# A nanobody against a loop-rich face of an Fe2OG dioxygenase domain

A protein surface built mostly from loops poses a mixed chemical problem. Its exposed nonpolar side chains offer surface to bury, but the backbone groups and charges among them need new partners once water is displaced. The site studied here was such a surface, on an Fe2OG dioxygenase domain-containing protein from leotiomyceta, and the binder was a 114-residue nanobody. Every structure and every conclusion about binding below was computed, not measured.

Target: MVRYQPGQKFDLHHDWYPTLQRLKDGRRFNRIASFFVYLEDDCAEGETYFPYIETGNLQRIPDERKFHVHEDGGIAFPPIAGNAVFWVNLLANGTGDMRVMHAGLPVVEGLKTAMNLWPRRYAR

Starting nanobody: QVQLQESGGGLVQAGGSLRLSCAASGSTSSIKFMGWYRQAPGKQREFVAISDLVQTGDAGSVKGRFTISRDNAKNTVYLQMNSLEPEDTAVYYCNVRTTSSNYWGQGTQVTVSA

Structure prediction before any mutation:
């Protein structure tokens, strides 16, 4: 669980690991997907922003409550309690996808509360 | 195939600057992303900075101190590293991604002494 106060943000990153992570039992894994679940949205702004997702077709059927095209390109998901943002971290060949680089934009007012879930894919 | 040539690493005192370069050659027409990662001893390889043809981005830990730039005509990406700290000591890897493939450089050592 993570909580954001006004002025707080999370700089650009990706959730997948560049090299597989090792468990104590010797198994190796990466994060195949991510869920970012909004729990509280009594806040202004604080979107989850994906600058490298192409948005040409999305602009035709916008739902501004759920997501919007950012003015600098990419897609942003505003906090809506009970909503989740889901994305696949790994390409079919198992390498990380750069398109799911993302940032938490600054919270302007109020409080944002969310939860991360990271399903794993284990290497053979 | 894409071949990567990294340069610019070395030893520098805290507060100093270095500029890393990575030139891509070979089948470069489908390059989408160029960027930098780093790996300190005993730590995971971590994201530093990325550029596509339009936008750049960097990790929060280096924000304001490192600047990525790209010369598309030369298929070369640069990392200007200012206000270096001992914690920036790592092997720095160029990463280049095409539509179908992912290429890593051999790595260049950056050592920041107190």
């Amino acid at each position: 669980m993570v909580r954001y106060q006004p002025g707080q943000k999370f700089d650009l990153h990706h959730d997948w690991y560049p090299t597989l992570q090792r468990l104590k039992d010797g198994r190796r894994f990466n994060r195949i997907a991510s869920f970012f679940v909004y729990l509280e949205d009594d806040c202004a702004e604080g979107e989850t922003y994906f600058p490298y997702i192409e948005t040409g077709n999305l602009q035709r059927i916008p739902d501004e409550r759920k997501f919007h095209v950012h003015e600098d390109g990419g897609i942003a998901f505003p906090p809506i309690a009970g909503n989740a943002v889901f994305w696949v971290n790994l390409l079919a060949n198992g390498t990380g996808d750069m398109r799911v680089m993302h940032a938490g934009l600054p919270v302007v007012e109020g409080l944002k509360t969310a939860m991360n879930l990271w399903p794993r894919r284990y290497a053979r | 195939q894409v071949q990567l040539q990294e340069s610019g690493g070395g030893l520098v005192q805290a507060g100093g600057s270095l500029r890393l370069s990575c030139a891509a050659s070979g089948s470069t027409s489908s390059i989408k992303f160029m960027g930098w990662y780093r790996q300190a001893p005993g730590k995971q390889r971590e994201f530093v900075a990325i550029s596509d043809l339009v936008q750049t981005g960097d990790a929060g830990s280096v924000k304001g101190r490192f600047t990525i730039s790209r010369d598309n005509a030369k298929n070369t990406v640069y990392l200007q590293m200012n206000s270096l700290e001992p914690e920036d000591t790592a092997v720095y890897y160029c990463n280049v991604r095409t539509t179908s493939s992912n290429y890593w450089g051999q790595g260049t050592q950056v050592t920041v002494s107190a």

Numbering is sequential along each chain and follows no antibody scheme. At the start, the binder's Phe33 and Ile50 lay against the target's Tyr52 and Met98, while its framework residues Tyr37 and Gln44 hydrogen-bonded to the target's His14 and Gln21. Each round mutated the incumbent, the best design so far, and was compared with it.

## The edge of CDR3 and the CDR2 loop

Round 1 made S101D in CDR3, where the binder's serine had no lasting contact with the target. With this mutation, predicted binding went up, and the variant became the incumbent. The aspartate found no partner either, but the binder's neighbouring Asn102 now rested on the target's Thr95, suggesting an indirect effect through the loop's conformation.

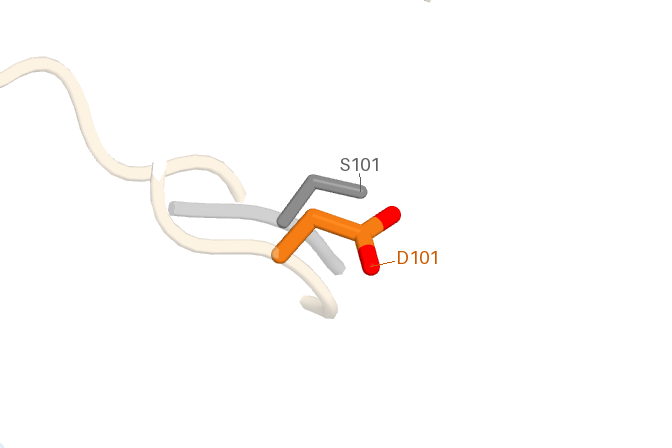
The S101D site, with no target residue near enough to draw; in the close-ups, old side chains are gray, new ones orange and target residues blue. Throughout, dashed lines are the polar contacts of just the one model drawn; the description keeps to bonds found in a majority of the models.

Round 2 tried D58Y at a CDR2 aspartate that only grazed the target's Leu12. The change hurt predicted binding severely. No reliable pose emerged, and so faint an original contact did not explain why.

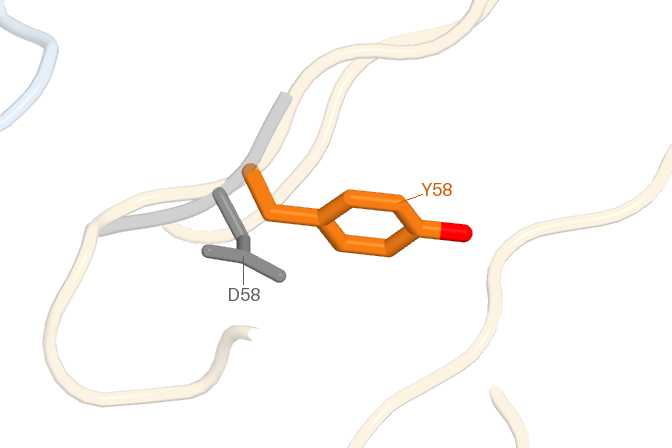
The D58Y site, with no target residue close enough to appear.

In round 3, D52M replaced a binder aspartate that lay against the target's Tyr52. Predicted affinity trailed the incumbent's by far, and the complex could not be modelled with confidence. Methionine often suits an aromatic neighbour, but the short, polar aspartate may have fitted the space better or helped shape CDR2.

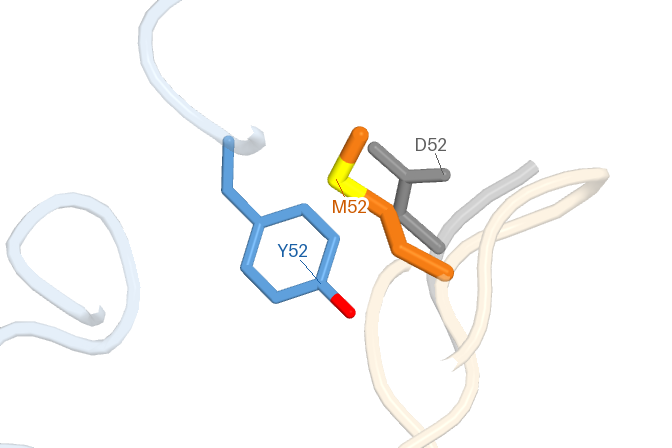
D52M beside the target's Tyr52.

Round 4 combined K32Y+D52M+G57I+R97N. The binder's Lys32 had brushed the target's Glu54, while its Asp52 packing and Gly57 backbone hydrogen bond both engaged the target's Tyr52. Its Arg97 had lain on the target's Trp16 and Met98 and bonded to the Gly96 backbone. So edited, the binder was predicted to bind much less strongly, with no dependable pose. D52M had been damaging alone, so little could be learned about its companions.

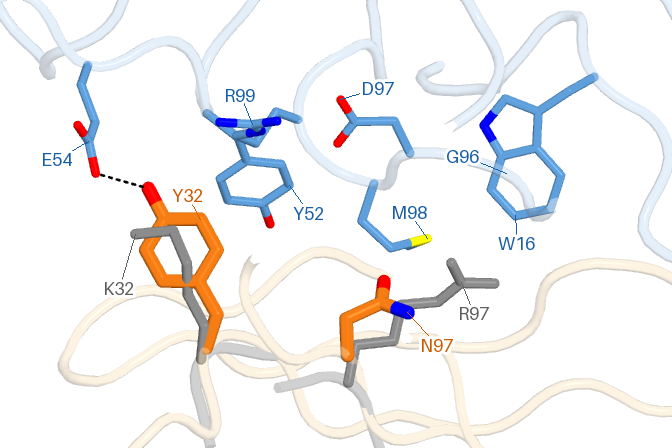
R97N and K32Y with the target's Trp16, Tyr52, Glu54 and Gly96 to Arg99.

Round 5 introduced T56L, where the binder's threonine just reached the target's Tyr52. Predicted binding went down steeply, again without a trustworthy pose. Losing threonine's hydroxyl or its branching near the backbone may have unsettled CDR2.

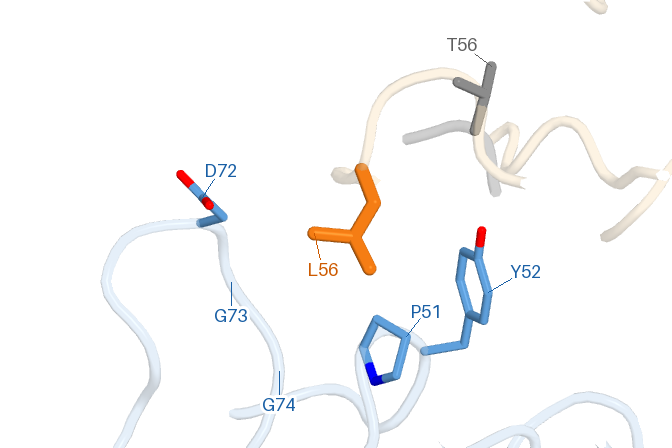
T56L laid onto the earlier design's pose, near the target's Pro51, Tyr52, Asp72, Gly73 and Gly74.

## CDR2 and the target's backbone at Pro51 and Asp72

Round 6 made Q55K, replacing a binder glutamine that hydrogen-bonded to the backbone of the target's Pro51 and Asp72. The change helped predicted binding greatly and was carried forward. Lysine kept both bonds and also packed against the target's Tyr52. Its charged tip probably suited the backbone carbonyls and the acidic neighbourhood, while its hydrocarbon stem could lie along the ring.

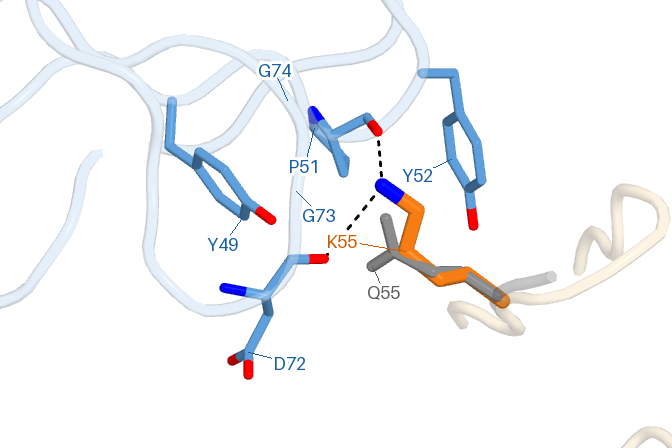
Q55K among the target's Tyr49, Pro51, Tyr52, Asp72, Gly73 and Gly74.

Round 7 applied I50Y+K55N+T56W+T99W. The binder's Ile50 had contacted the target's Tyr52, Met98 and Met101, and its Lys55 held the contacts just described. Its Thr56 had skimmed the target's Tyr52, and its Thr99 had no stable partner. The expected affinity fell far short of the incumbent's, and no credible complex formed in the model. Crowding by three new aromatic rings and loss of the lysine were both plausible causes.

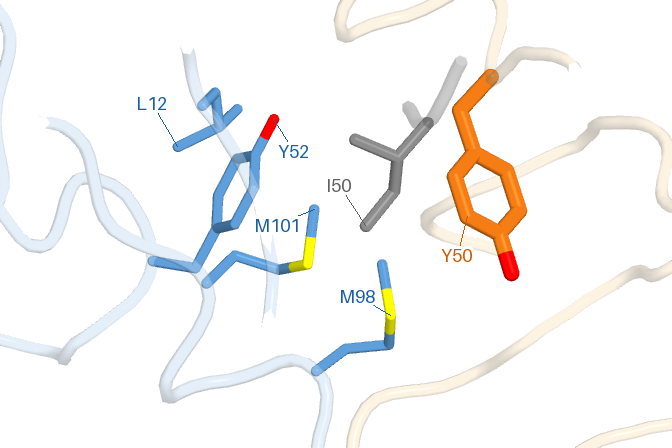
I50Y with the target's Leu12, Tyr52, Met98 and Met101.

## CDR3 and the target's loop around Met98

Round 8 tested R97W, removing the binder arginine that lay on the target's Trp16 and Met98 and bonded to its Gly96 backbone. This variant was predicted to bind about as strongly, so the incumbent stayed. Tryptophan kept the backbone bond and left Trp16, covering the target's Asp97, Met98 and Arg99 instead. Several contacts appeared elsewhere, including a salt bridge from the binder's Lys32 to the target's Glu54, yet the gains apparently only balanced the losses.

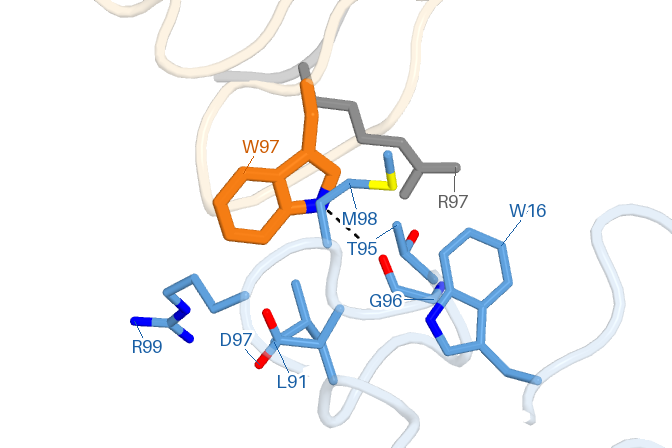
R97W with the target's Trp16, Leu91 and Thr95 to Arg99.

Round 9 brought together K55Q+D58Y+R97W+N102T. Besides the binder's Lys55, Asp58 and Arg97, whose contacts were as before, it replaced Asn102, which rested on the target's Thr95. Predicted binding went down. Gln55 retained only the bond to the target's Pro51, and Thr102 made just glancing contact, although Trp97 reached the target's Leu91. Giving up the lysine was a likely cost, though not one this round isolated.

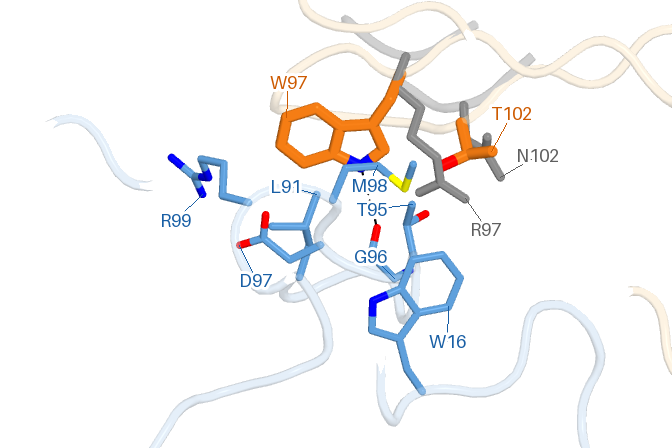
R97W and N102T with the target's Trp16, Leu91 and Thr95 to Arg99.

## CDR1 and CDR2 around the target's Tyr52

Round 10 made F33V in CDR1, where the binder's phenylalanine spanned the target's Tyr52, Met98 and Arg99. The change was very harmful to predicted binding. Valine reached only Met98, and the binder also lost its Lys55 bond to the target's Asp72 and its Arg97 contact with the target's Trp16. The ring seemed to bridge two target loops and steady its neighbours, which a small hydrophobic group could not do.

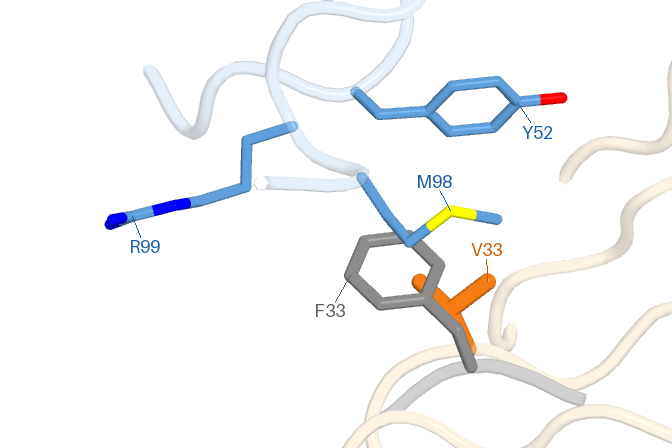
F33V facing the target's Tyr52, Met98 and Arg99.

In round 11, K55H replaced the binder lysine that bonded to two target backbone positions and lay along the target's Tyr52. The computed affinity was far below the incumbent's. Histidine kept only the bond to the target's Asp72. Shorter, stiffer and mostly uncharged, it was presumably a poor substitute for a flexible cation.

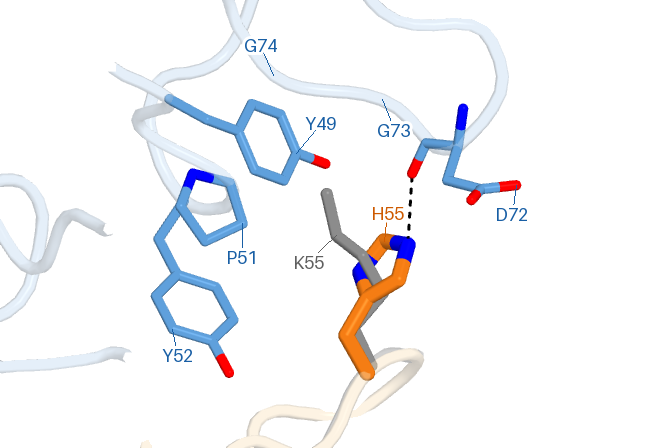
K55H among the target's Tyr49, Pro51, Tyr52, Asp72, Gly73 and Gly74.

Round 12 combined D52L+G57K+R97G+S100R. The binder's Asp52 and Gly57 had engaged the target's Tyr52, its Arg97 the target's Trp16, Gly96 and Met98, and its Ser100 backbone the target's Asn93. The resulting binder was expected to bind much more weakly and had no reliable pose. Blame could not be assigned, though every variant replacing the binder's Asp52 or Gly57 had now lost its pose.

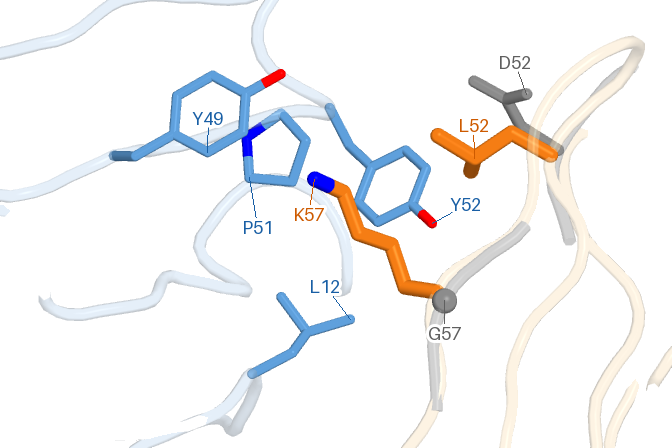
G57K and D52L laid onto the earlier design's pose, with the target's Leu12, Tyr49, Pro51 and Tyr52.

Round 13 repeated D58Y, the binder's aspartate still only grazing the target's Leu12. Predicted binding stayed essentially flat, and the incumbent was retained. Tyrosine made the same marginal contact. Only Q55K distinguished this background from that of round 2, so the lysine may have secured the pose enough to tolerate the change.

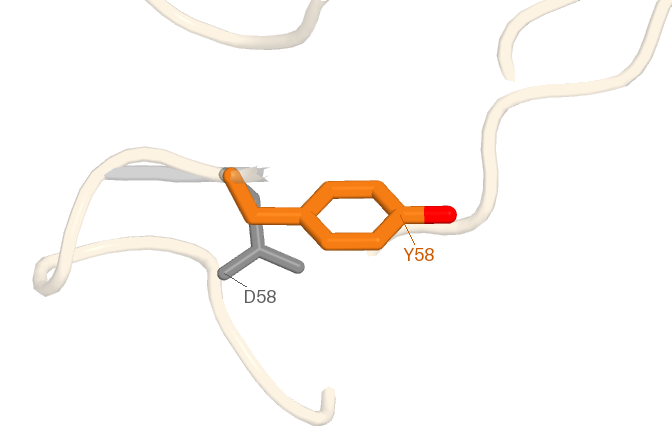
The D58Y site, again without a target residue near enough to show.

## The rim near the target's Glu54 and Thr95

Round 14 applied L53N+D58Y+R97W+T98D. The binder's Leu53 and Thr98 had no persistent contacts, its Asp58 brushed the target's Leu12, and its Arg97 still engaged the target's Trp16, Gly96 and Met98. The combination helped predicted binding, and all four mutations entered the incumbent.

Trp97 now packed on the target's Leu91, Met98 and Arg99. The binder's Lys32 formed a salt bridge with the target's Glu54, and its Asn102 bonded to the target's Thr95 and Gly96 backbone, although its Lys55 lost the bond to the target's Asp72. The binder's Asn53 and Asp98 had no steady partners, and Tyr58 remained marginal. Since D58Y and R97W had each been neutral on this background, the gain may have come from the other two shaping their loops, or from the combination.

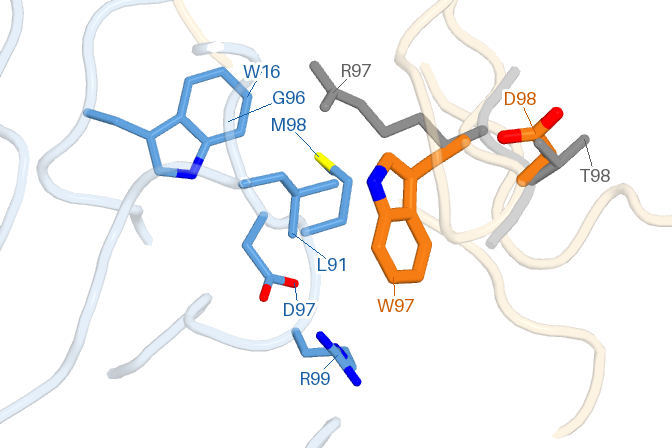
R97W and T98D with the target's Trp16, Leu91 and Gly96 to Arg99.

Round 15 tried K32R at the binder lysine paired with the target's Glu54. Predicted affinity roughly equalled that of the incumbent, which stayed. Arginine preserved the salt bridge and added a bond to the target's Tyr52 backbone, while the binder's Trp97 gained one to the target's Gly96. Either cation apparently served, and the extra bonds may merely have replaced bonds to water.

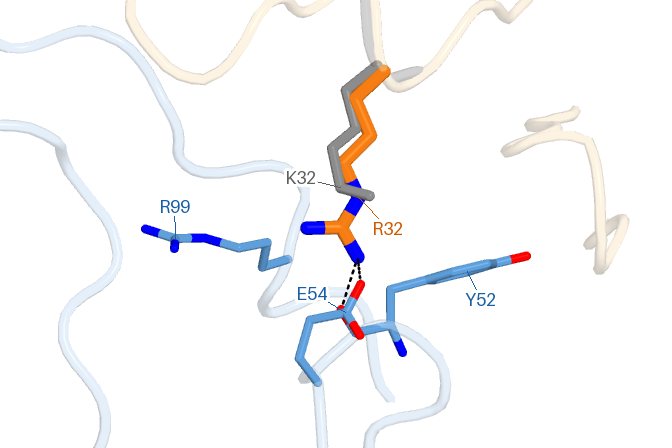
K32R with the target's Tyr52, Glu54 and Arg99.

Round 16 made F33Y+K55Q+D98S+N102T. The binder's Phe33 had covered the target's Tyr52, Met98 and Arg99, and its Lys55 had engaged the target's Pro51 and Tyr52. Its Asp98 had no partner, and its Asn102 bonded to the target's Thr95 and Gly96. With these mutations, it was predicted to bind far less strongly.

Both Tyr33 and Trp97 lost touch with the target's Arg99, and Thr102 packed on the target's Thr95 without either hydrogen bond. Gln55 made all the lysine's contacts and regained the bond to the target's Asp72, hinting that any advantage of lysine lay in its charge. No single mutation could be held responsible.

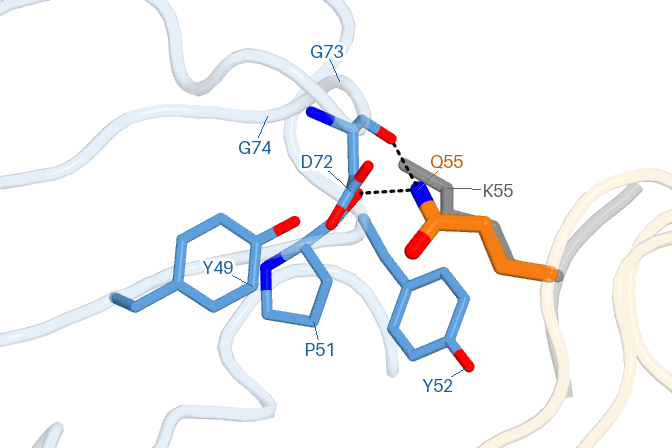
K55Q among the target's Tyr49, Pro51, Tyr52, Asp72, Gly73 and Gly74.

## What the site wants

The best design was that of round 14, carrying L53N+Q55K+D58Y+R97W+T98D+S101D. Its interface was modelled with confidence, and it was predicted to bind far better than the starting nanobody.

Final nanobody: QVQLQESGGGLVQAGGSLRLSCAASGSTSSIKFMGWYRQAPGKQREFVAISDNVKTGYAGSVKGRFTISRDNAKNTVYLQMNSLEPEDTAVYYCNVWDTSDNYWGQGTQVTVSA

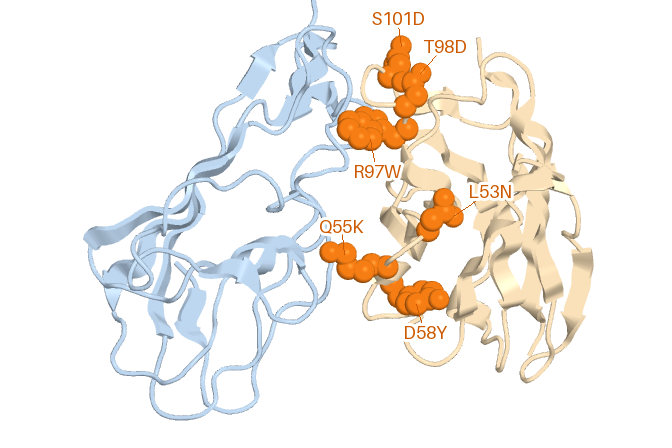
The whole final complex, with the target pale blue, the binder pale orange and side chains that differ from the start as orange spheres.

The predictions favored covering the target's Tyr52 and Met98 with the binder's Phe33 and Ile50, and placing lysine at binder position 55 to meet the backbone near the target's Pro51. Binder position 97 accepted a large side chain, arginine or tryptophan, against the target's Met98 loop. Either lysine or arginine at binder position 32 paired with the target's Glu54. Aspartate was preferred to serine at binder position 101, and Asn102 supplied hydrogen bonds at the rim. The framework's Tyr37, Gln44, Arg45, Phe47 and Trp104 completed the interface but were never varied.

The predictions disfavored shrinking the binder's Phe33, exchanging its Lys55 for histidine or glutamine, and putting larger nonpolar side chains at its Asp52 or Thr56. Keeping its Gly57 also looked prudent, though that residue was changed only alongside others. Extra contacts alone did not ensure better predicted binding, and CDR2 in particular tolerated few of the changes tried where it met the target's Tyr52.